Shaping an antibody to a bacterial anti-sigma factor antagonist

The chemical problem at this site is one of mixed character. Leucine, isoleucine and phenylalanine side chains lie on a mostly helical surface among charged and hydroxyl-bearing ones, so a binder must cover nonpolar patches without stranding their polar neighbors. The target is a bacterial anti-sigma factor antagonist, and the binder is an antibody Fv. Every structure and binding outcome here is computed, and none is measured.

Target sequence: MEITQKEEKGIVCITIKGRLDGESSPAAGKVTRSILEAEKRLLLFDLSELEYLSSAGLRVILEAAKEVKLNEGKLVLCGLNKFVKEIFVTSGFDAVIPIADTIETGMALF

Starting design: VH: EVKLVESGGGLVQPGGSRKLSCAASGFTFSDYPMAWVRQAPGKGPEWVAFIFVSSGPGYYADTVTGRFTISRENAKNTLYLEMSSLRSEDTAMYYCARLLYGSGNTTYFDYWGQGTSVTVSS VL: DVVMTQTPLSLPVSLGDQASISCRSSQSLLEWLRDARFHWYLQKPGQSPKLLIYKASTRASGVPDRFSGSGSGTDFTLKISRVEAEDLGVYFCSQFDLLQSTFGGGTKLEIK

Structure prediction before any mutation:
Amino acid sequence: MEITQKEEKGIVCITIKGRLDGESSPAAGKVTRSILEAEKRLLLFDLSELEYLSSAGLRVILEAAKEVKLNEGKLVLCGLNKFVKEIFVTSGFDAVIPIADTIETGMALF
Amino acid sequence: EVKLVESGGGLVQPGGSRKLSCAASGFTFSDYPMAWVRQAPGKGPEWVAFIFVSSGPGYYADTVTGRFTISRENAKNTLYLEMSSLRSEDTAMYYCARLLYGSGNTTYFDYWGQGTSVTVSS
Amino acid sequence: DVVMTQTPLSLPVSLGDQASISCRSSQSLLEWLRDARFHWYLQKPGQSPKLLIYKASTRASGVPDRFSGSGSGTDFTLKISRVEAEDLGVYFCSQFDLLQSTFGGGTKLEIK
Repeated sequence: MEITQKEEKGIVCITIKGRLDGESSPAAGKVTRSILEAEKRLLLFDLSELEYLSSAGLRVILEAAKEVKLNEGKLVLCGLNKFVKEIFVTSGFDAVIPIADTIETGMALF
Repeated sequence: EVKLVESGGGLVQPGGSRKLSCAASGFTFSDYPMAWVRQAPGKGPEWVAFIFVSSGPGYYADTVTGRFTISRENAKNTLYLEMSSLRSEDTAMYYCARLLYGSGNTTYFDYWGQGTSVTVSS
Repeated sequence: DVVMTQTPLSLPVSLGDQASISCRSSQSLLEWLRDARFHWYLQKPGQSPKLLIYKASTRASGVPDRFSGSGSGTDFTLKISRVEAEDLGVYFCSQFDLLQSTFGGGTKLEIK
């Protein structure tokens, strides 16, 4: 798993590549917690290179979305492949977390 | 009538391998997510693995991650579970189950097979 | 992990009695989805489990109206208004959240 971040136009863009699973989720959780502790409230997850999302990985994303919502911020996901998107649709979380097709359409939702 | 028929169980030594199959009929197999659920003697059911309608990645319980592989062949209406590095705590009846994606994105196991028994004993 | 705790573990009854079975989950992500991902299954002796109630309160096809489910959040109840011989077996609660399902340990409904 590779996780990187950059800030553009006040939005923290988080890119996750490879597998977000039980082994990699703690590292991803530290990154998201650090961003939220720095009081950043506008987050975009670019998941276009995410190949696998486990329950542990899903929890990292959902906990970040919950904390952002509690602090009156906004969290958007973009670039999901069909397998990862099935996770959000089947679980119903697509109704509460905005999902865009591309990073460009995702940035436009802010 | 929905039918799910498991096969491939039996006695295996610790550290061994086993491949289970589930033959599905009576419904459009490729429209439904599928799962394996196991039940040790005298215990409640334990979900093992889940796969969406496409032949994408499987999703696994922590107790089996890295040792078990779920897969499906939609053209053959067949679900599989490849089990490796088997342990005594894997001893159970293994059920094939159909998942129904309900209104409001609720997921539950609406049909279960009769099960195939796997016993891991030295 | 979400732990499902059922009480009682055994429920001896006479035919015609009312029965009540409780299940509590250790956590719920449902609060912000506002969705009941909680279900009941019945396993009769020598059989595989069968769906009884889904979405906390909706009876599966063919399930008699003497069965009712209720609850929300972390506390759920299954009631049988008048127990019949065909109702005997082990009842399991379950949830399906975060791509994982967990089951309770069961409540055995049996004749006194």

Antibody residues carry HC or LC for heavy or light chain and are numbered sequentially along each chain. Residues without a prefix belong to the target. Each variant is built from and compared with the working design, the best so far.

What does LC R37S + L98Q + L99Y + Q100K do? It is predicted to diminish binding greatly. In the starting design, LC R37 in CDR-L1 hydrogen-bonds to the S91 backbone. In CDR-L3, LC L98 lies against L58 and R59, LC L99 against L58 and I87, and LC Q100 against S55. The variant has no reliable modelled pose. Giving up both leucines beside the nonpolar L58 is a plausible cause, though the four substitutions cannot be separated.

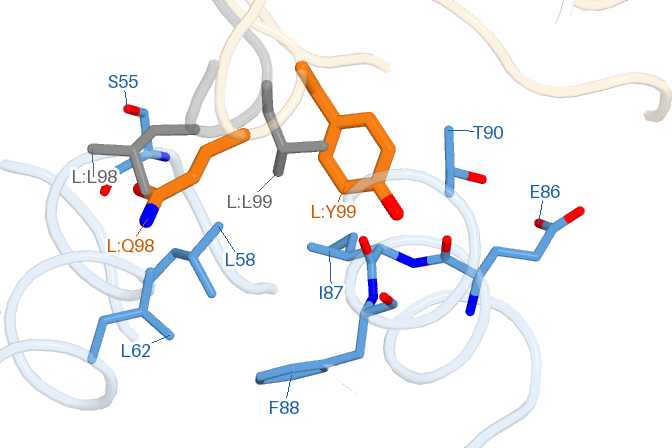
LC L98Q + L99Y, overlaid on the earlier pose near S55, L58 and I87, with old side chains gray, new ones orange and target residues blue. Here and below, any dashes link polar atoms that lie close in one sampled model; a bond that most other predictions lack is treated as absent in the text.

How does HC F52H fare? It is predicted to be deleterious. HC F52 in CDR-H2 rests against E86, I87 and T90, whereas the histidine variant cannot be placed with confidence. Histidine keeps a flat ring but is smaller and more polar, which suggests that this spot favors a hydrophobic one.

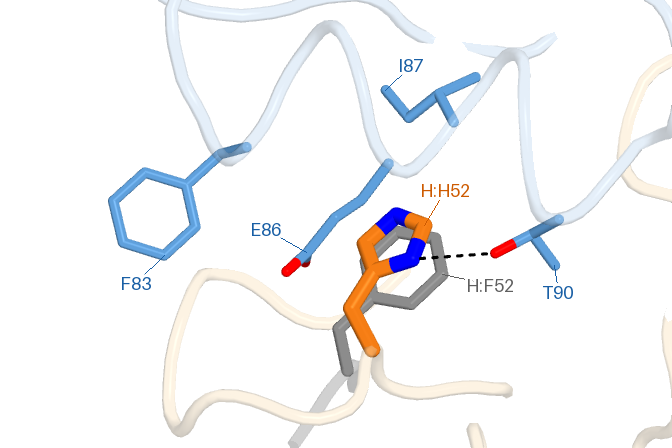
HC F52H with F83, E86, I87 and T90.

What comes of HC F52D + V53H together with LC W32Y + L98Y? The result is a large predicted loss, with no dependable pose. HC V53 only grazes E86 beforehand, while LC W32 in CDR-L1 covers F93 and V96 and LC L98 sits by L58. Aspartate at HC 52 would remove the ring and bring a negative charge near E86. That fits the histidine result, although the other substitutions may contribute.

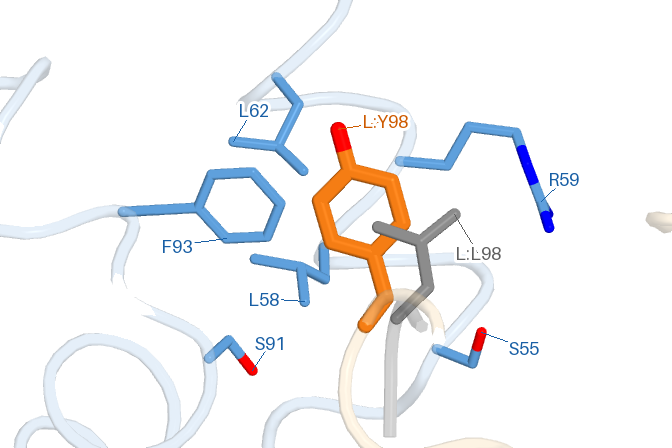
LC L98Y, overlaid on the earlier pose near L58, R59, L62 and F93.

And HC S54E + P57R with LC L30W? This set is predicted to boost binding, and it becomes the working design. In CDR-L1, LC L30 has no steady contact, but tryptophan reaches L62, E63, K66 and F93. In CDR-H2, HC S54 merely brushes the target, while glutamate lies against E86 and hydrogen-bonds to it through the backbone. HC R57 gives up proline's contact with Y52, keeps F83 and hydrogen-bonds to the E51 backbone. The larger side chains appear to broaden the interface, but none can take the credit alone.

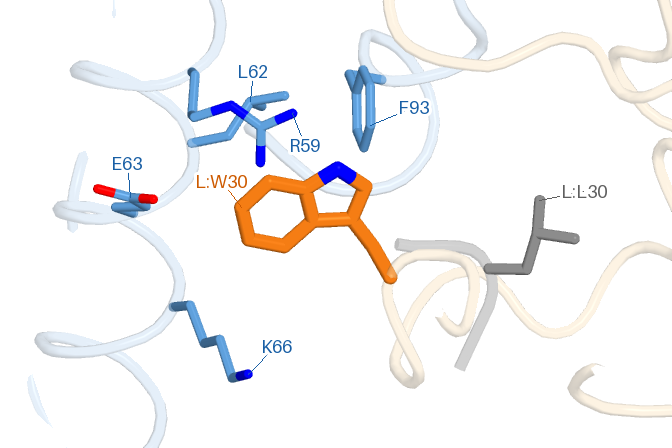
LC L30W with R59, L62, E63, K66 and F93.

What happens with HC S55R + N105H and LC W30D + L98D? They are predicted to be severely damaging, and no trustworthy pose emerges. In the working design, HC S55 in CDR-H2 hydrogen-bonds to E86, and HC N105 in CDR-H3 touches G92. Arginine may be too bulky to replace that serine, and the aspartates would put charge where LC W30 and LC L98 cover L62, F93 and L58.

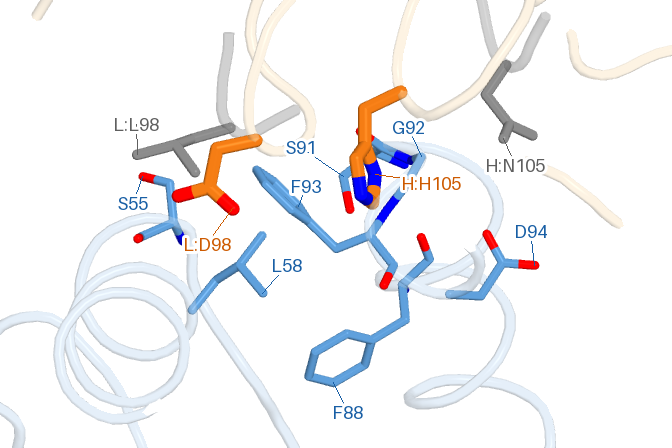
HC N105H and LC L98D, overlaid on the earlier pose near L58, S91, G92 and F93.

Does LC W30Y change the picture? It is predicted to be neutral, so tryptophan stays. Tyrosine keeps F93, loses L62, E63 and K66, and adds a hydrogen bond to R59. The new polar contact may offset the smaller ring's reduced coverage.

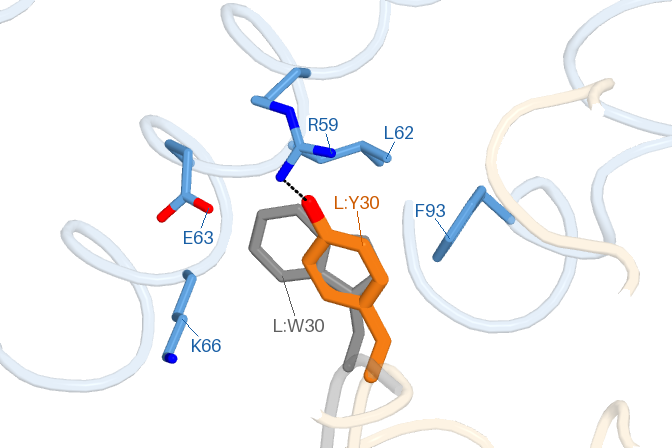
LC W30Y with R59, L62, E63, K66 and F93.

Where do HC P33M + N105G and LC W32L + D35E lead? They give a predicted gain and are carried forward. HC M33 in CDR-H1 reaches T90, where proline has no steady contact. HC G105 only skims the stretch from V89 to G92. LC L32 keeps V96 but drops tryptophan's contacts with K66 and I97, and LC 35 makes no steady contact either way. Elsewhere, HC Y59 gains a hydrogen bond to the L53 backbone as HC R57 loses its bond to E51. Methionine's flexible, nonpolar reach may help, but it is not tested alone.

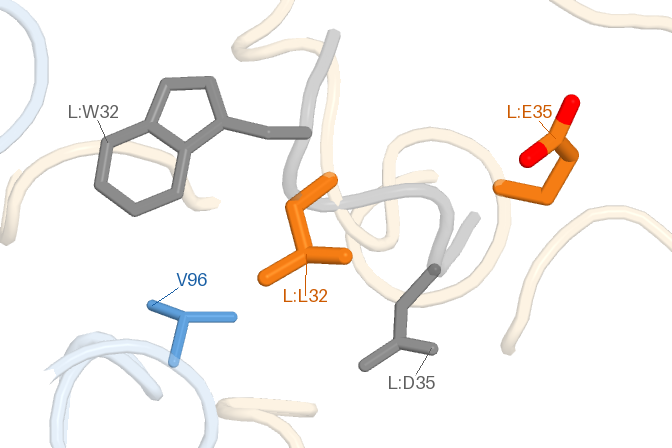
LC W32L + D35E near V96, with the old binder overlaid on the new pose.

What is the effect of HC G102T with LC Q100I? The pair is predicted to be advantageous and joins the working design. HC 102 in CDR-H3 has no steady target contact before or after, and LC I100 touches S55 just as glutamine does. Around them, HC R57 regains its E51 bond and LC L32 meets F93, while the bonds from HC Y59 to L53 and LC R37 to S91 disappear. Beta-branched residues might steady these loops, but the contacts offer no clear explanation.

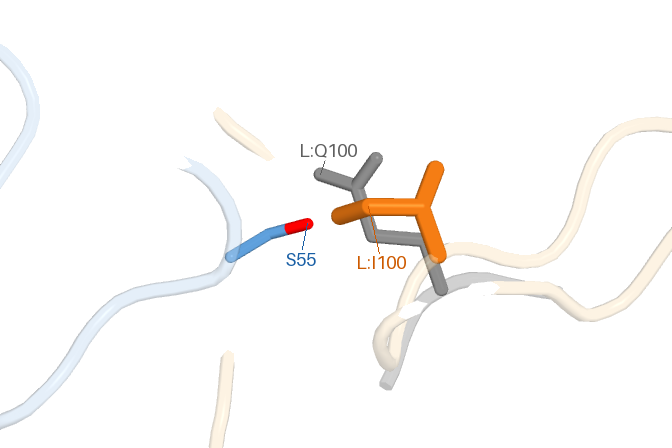
LC Q100I beside S55.

What about HC F109Y? It is expected to help, and it is kept. The substitution adds a hydroxyl in CDR-H3, where neither ring makes steady contact with the target. The contacts do not explain the outcome, and any effect is presumably indirect.

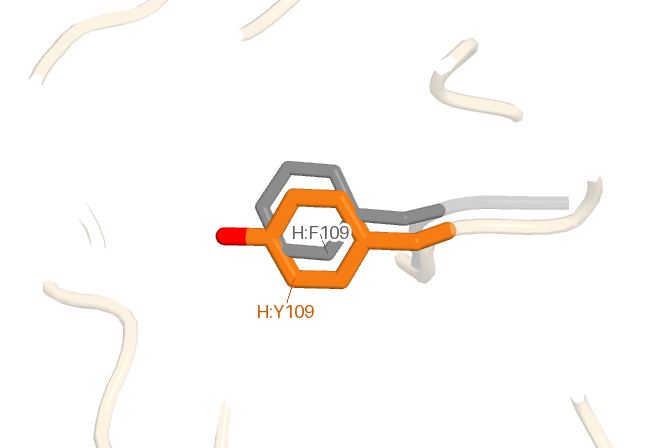
HC F109Y, with no target residue close enough to be drawn.

How do HC R57P + Y101F and LC W30Q + L32I compare? They are predicted to diminish binding sharply. LC W30 spans R59, L62, E63 and F93, and LC L32 also meets F93, but neither replacement holds a steady contact. Proline at HC 57 trades the E51 bond for contact with Y52, while HC F101 in CDR-H3 still touches T90. HC V53 and HC E54 lose their backbone bonds to E86, although the latter gains a salt bridge with K82. Loosening at both ends of the site probably accounts for the loss.

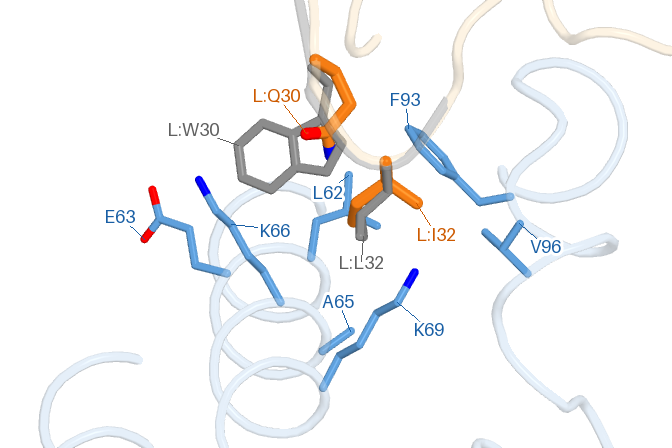
LC W30Q + L32I with L62, E63, K66, F93 and V96.

What follows from HC F52D + S103Q with LC E31N + L32N? This combination is predicted to be strongly deleterious, and its placement is uncertain. It removes the HC F52 ring from F83, E86, I87 and T90, the charge that LC E31 pairs with K66, and the leucine beside F93. HC S103 only grazes G92 to begin with. Polar replacements likely suit the hydrophobic patches poorly, though blame cannot be apportioned.

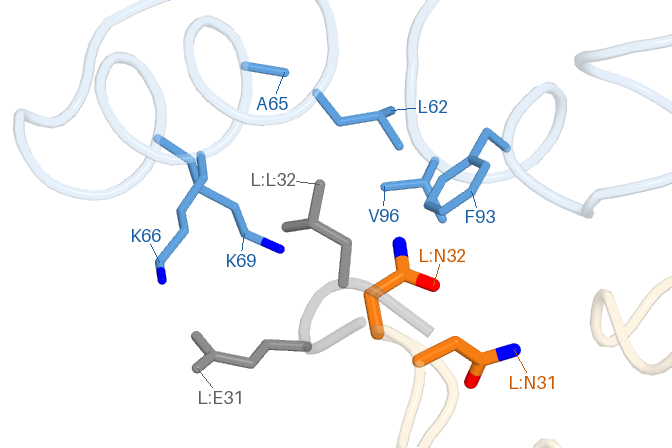
LC L32N + E31N, overlaid on the earlier pose near K66, F93 and V96.

How does the design respond to HC M33I + R57N? It takes a large predicted loss. Isoleucine scarcely reaches T90, which methionine contacts steadily. Asparagine keeps F83 but lacks arginine's bond to the E51 backbone. Both replacements are shorter, so lost reach is a reasonable inference.

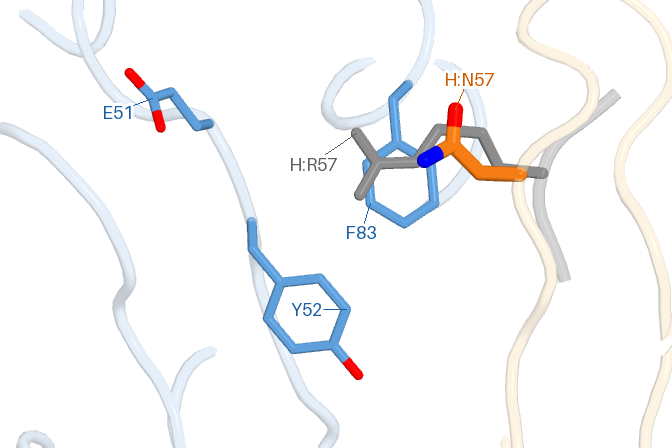
HC R57N with E51, Y52 and F83.

What does HC Y101K bring? It is expected to hurt. Lysine still touches T90, as tyrosine does, while LC L99 loses contact with S55. The contacts say little, but a flexible, charged chain may cover the threonine less well than a ring.

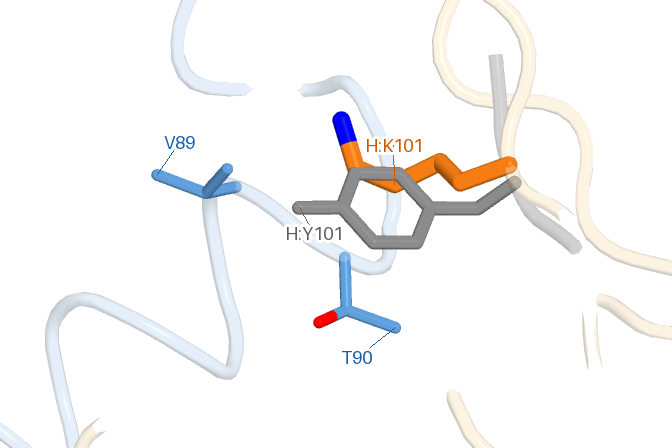
HC Y101K with V89 and T90.

And HC R57Y? It is predicted to be damaging. Tyrosine lies against Y52 and F83 but forms no bond to E51, and LC R37 recovers its S91 bond. Arginine's long reach and hydrogen-bond donors seem to suit this edge better. The E51 bond may not be the whole reason, since an earlier variant improves while losing it.

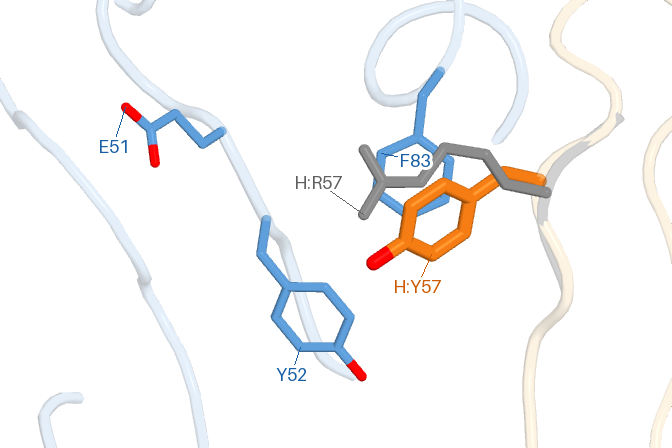
HC R57Y with E51, Y52 and F83.

The best design overall is the one reached with HC F109Y. It carries HC P33M + S54E + P57R + G102T + N105G + F109Y and LC L30W + W32L + D35E + Q100I. Its interface is modelled with confidence, and it is predicted to bind far better than the start.

Final design: VH: EVKLVESGGGLVQPGGSRKLSCAASGFTFSDYMMAWVRQAPGKGPEWVAFIFVESGRGYYADTVTGRFTISRENAKNTLYLEMSSLRSEDTAMYYCARLLYTSGGTTYYDYWGQGTSVTVSS VL: DVVMTQTPLSLPVSLGDQASISCRSSQSLWELLREARFHWYLQKPGQSPKLLIYKASTRASGVPDRFSGSGSGTDFTLKISRVEAEDLGVYFCSQFDLLISTFGGGTKLEIK

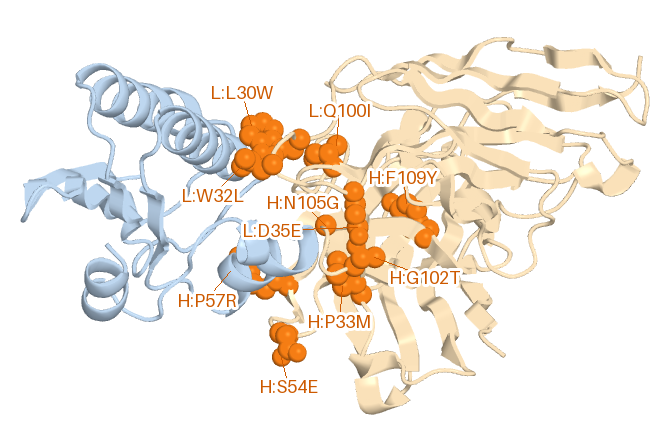
The whole final complex, with the target pale blue, the binder pale orange and side chains that differ from the start as orange spheres.

What does this target want from a binder? The predictions favor hydrophobic cover bordered by polar contacts. Single substitutions give the clearest evidence: phenylalanine at HC 52 against F83, I87 and T90, arginine at HC 57 toward E51, tyrosine at HC 101 by T90, and tyrosine at HC 109 away from the interface. Either tryptophan or tyrosine serves at LC 30 beside F93.

Grouped substitutions more tentatively support leucines at LC 98 and LC 99 over L58, leucine at LC 32 near F93, and methionine at HC 33 reaching T90. At the rim, they support glutamate at LC 31 for K66, and glutamate at HC 54 and serine at HC 55 along E86. The predictions argue against putting polar or charged side chains on the nonpolar patches, and against shortening those that reach T90 and E51.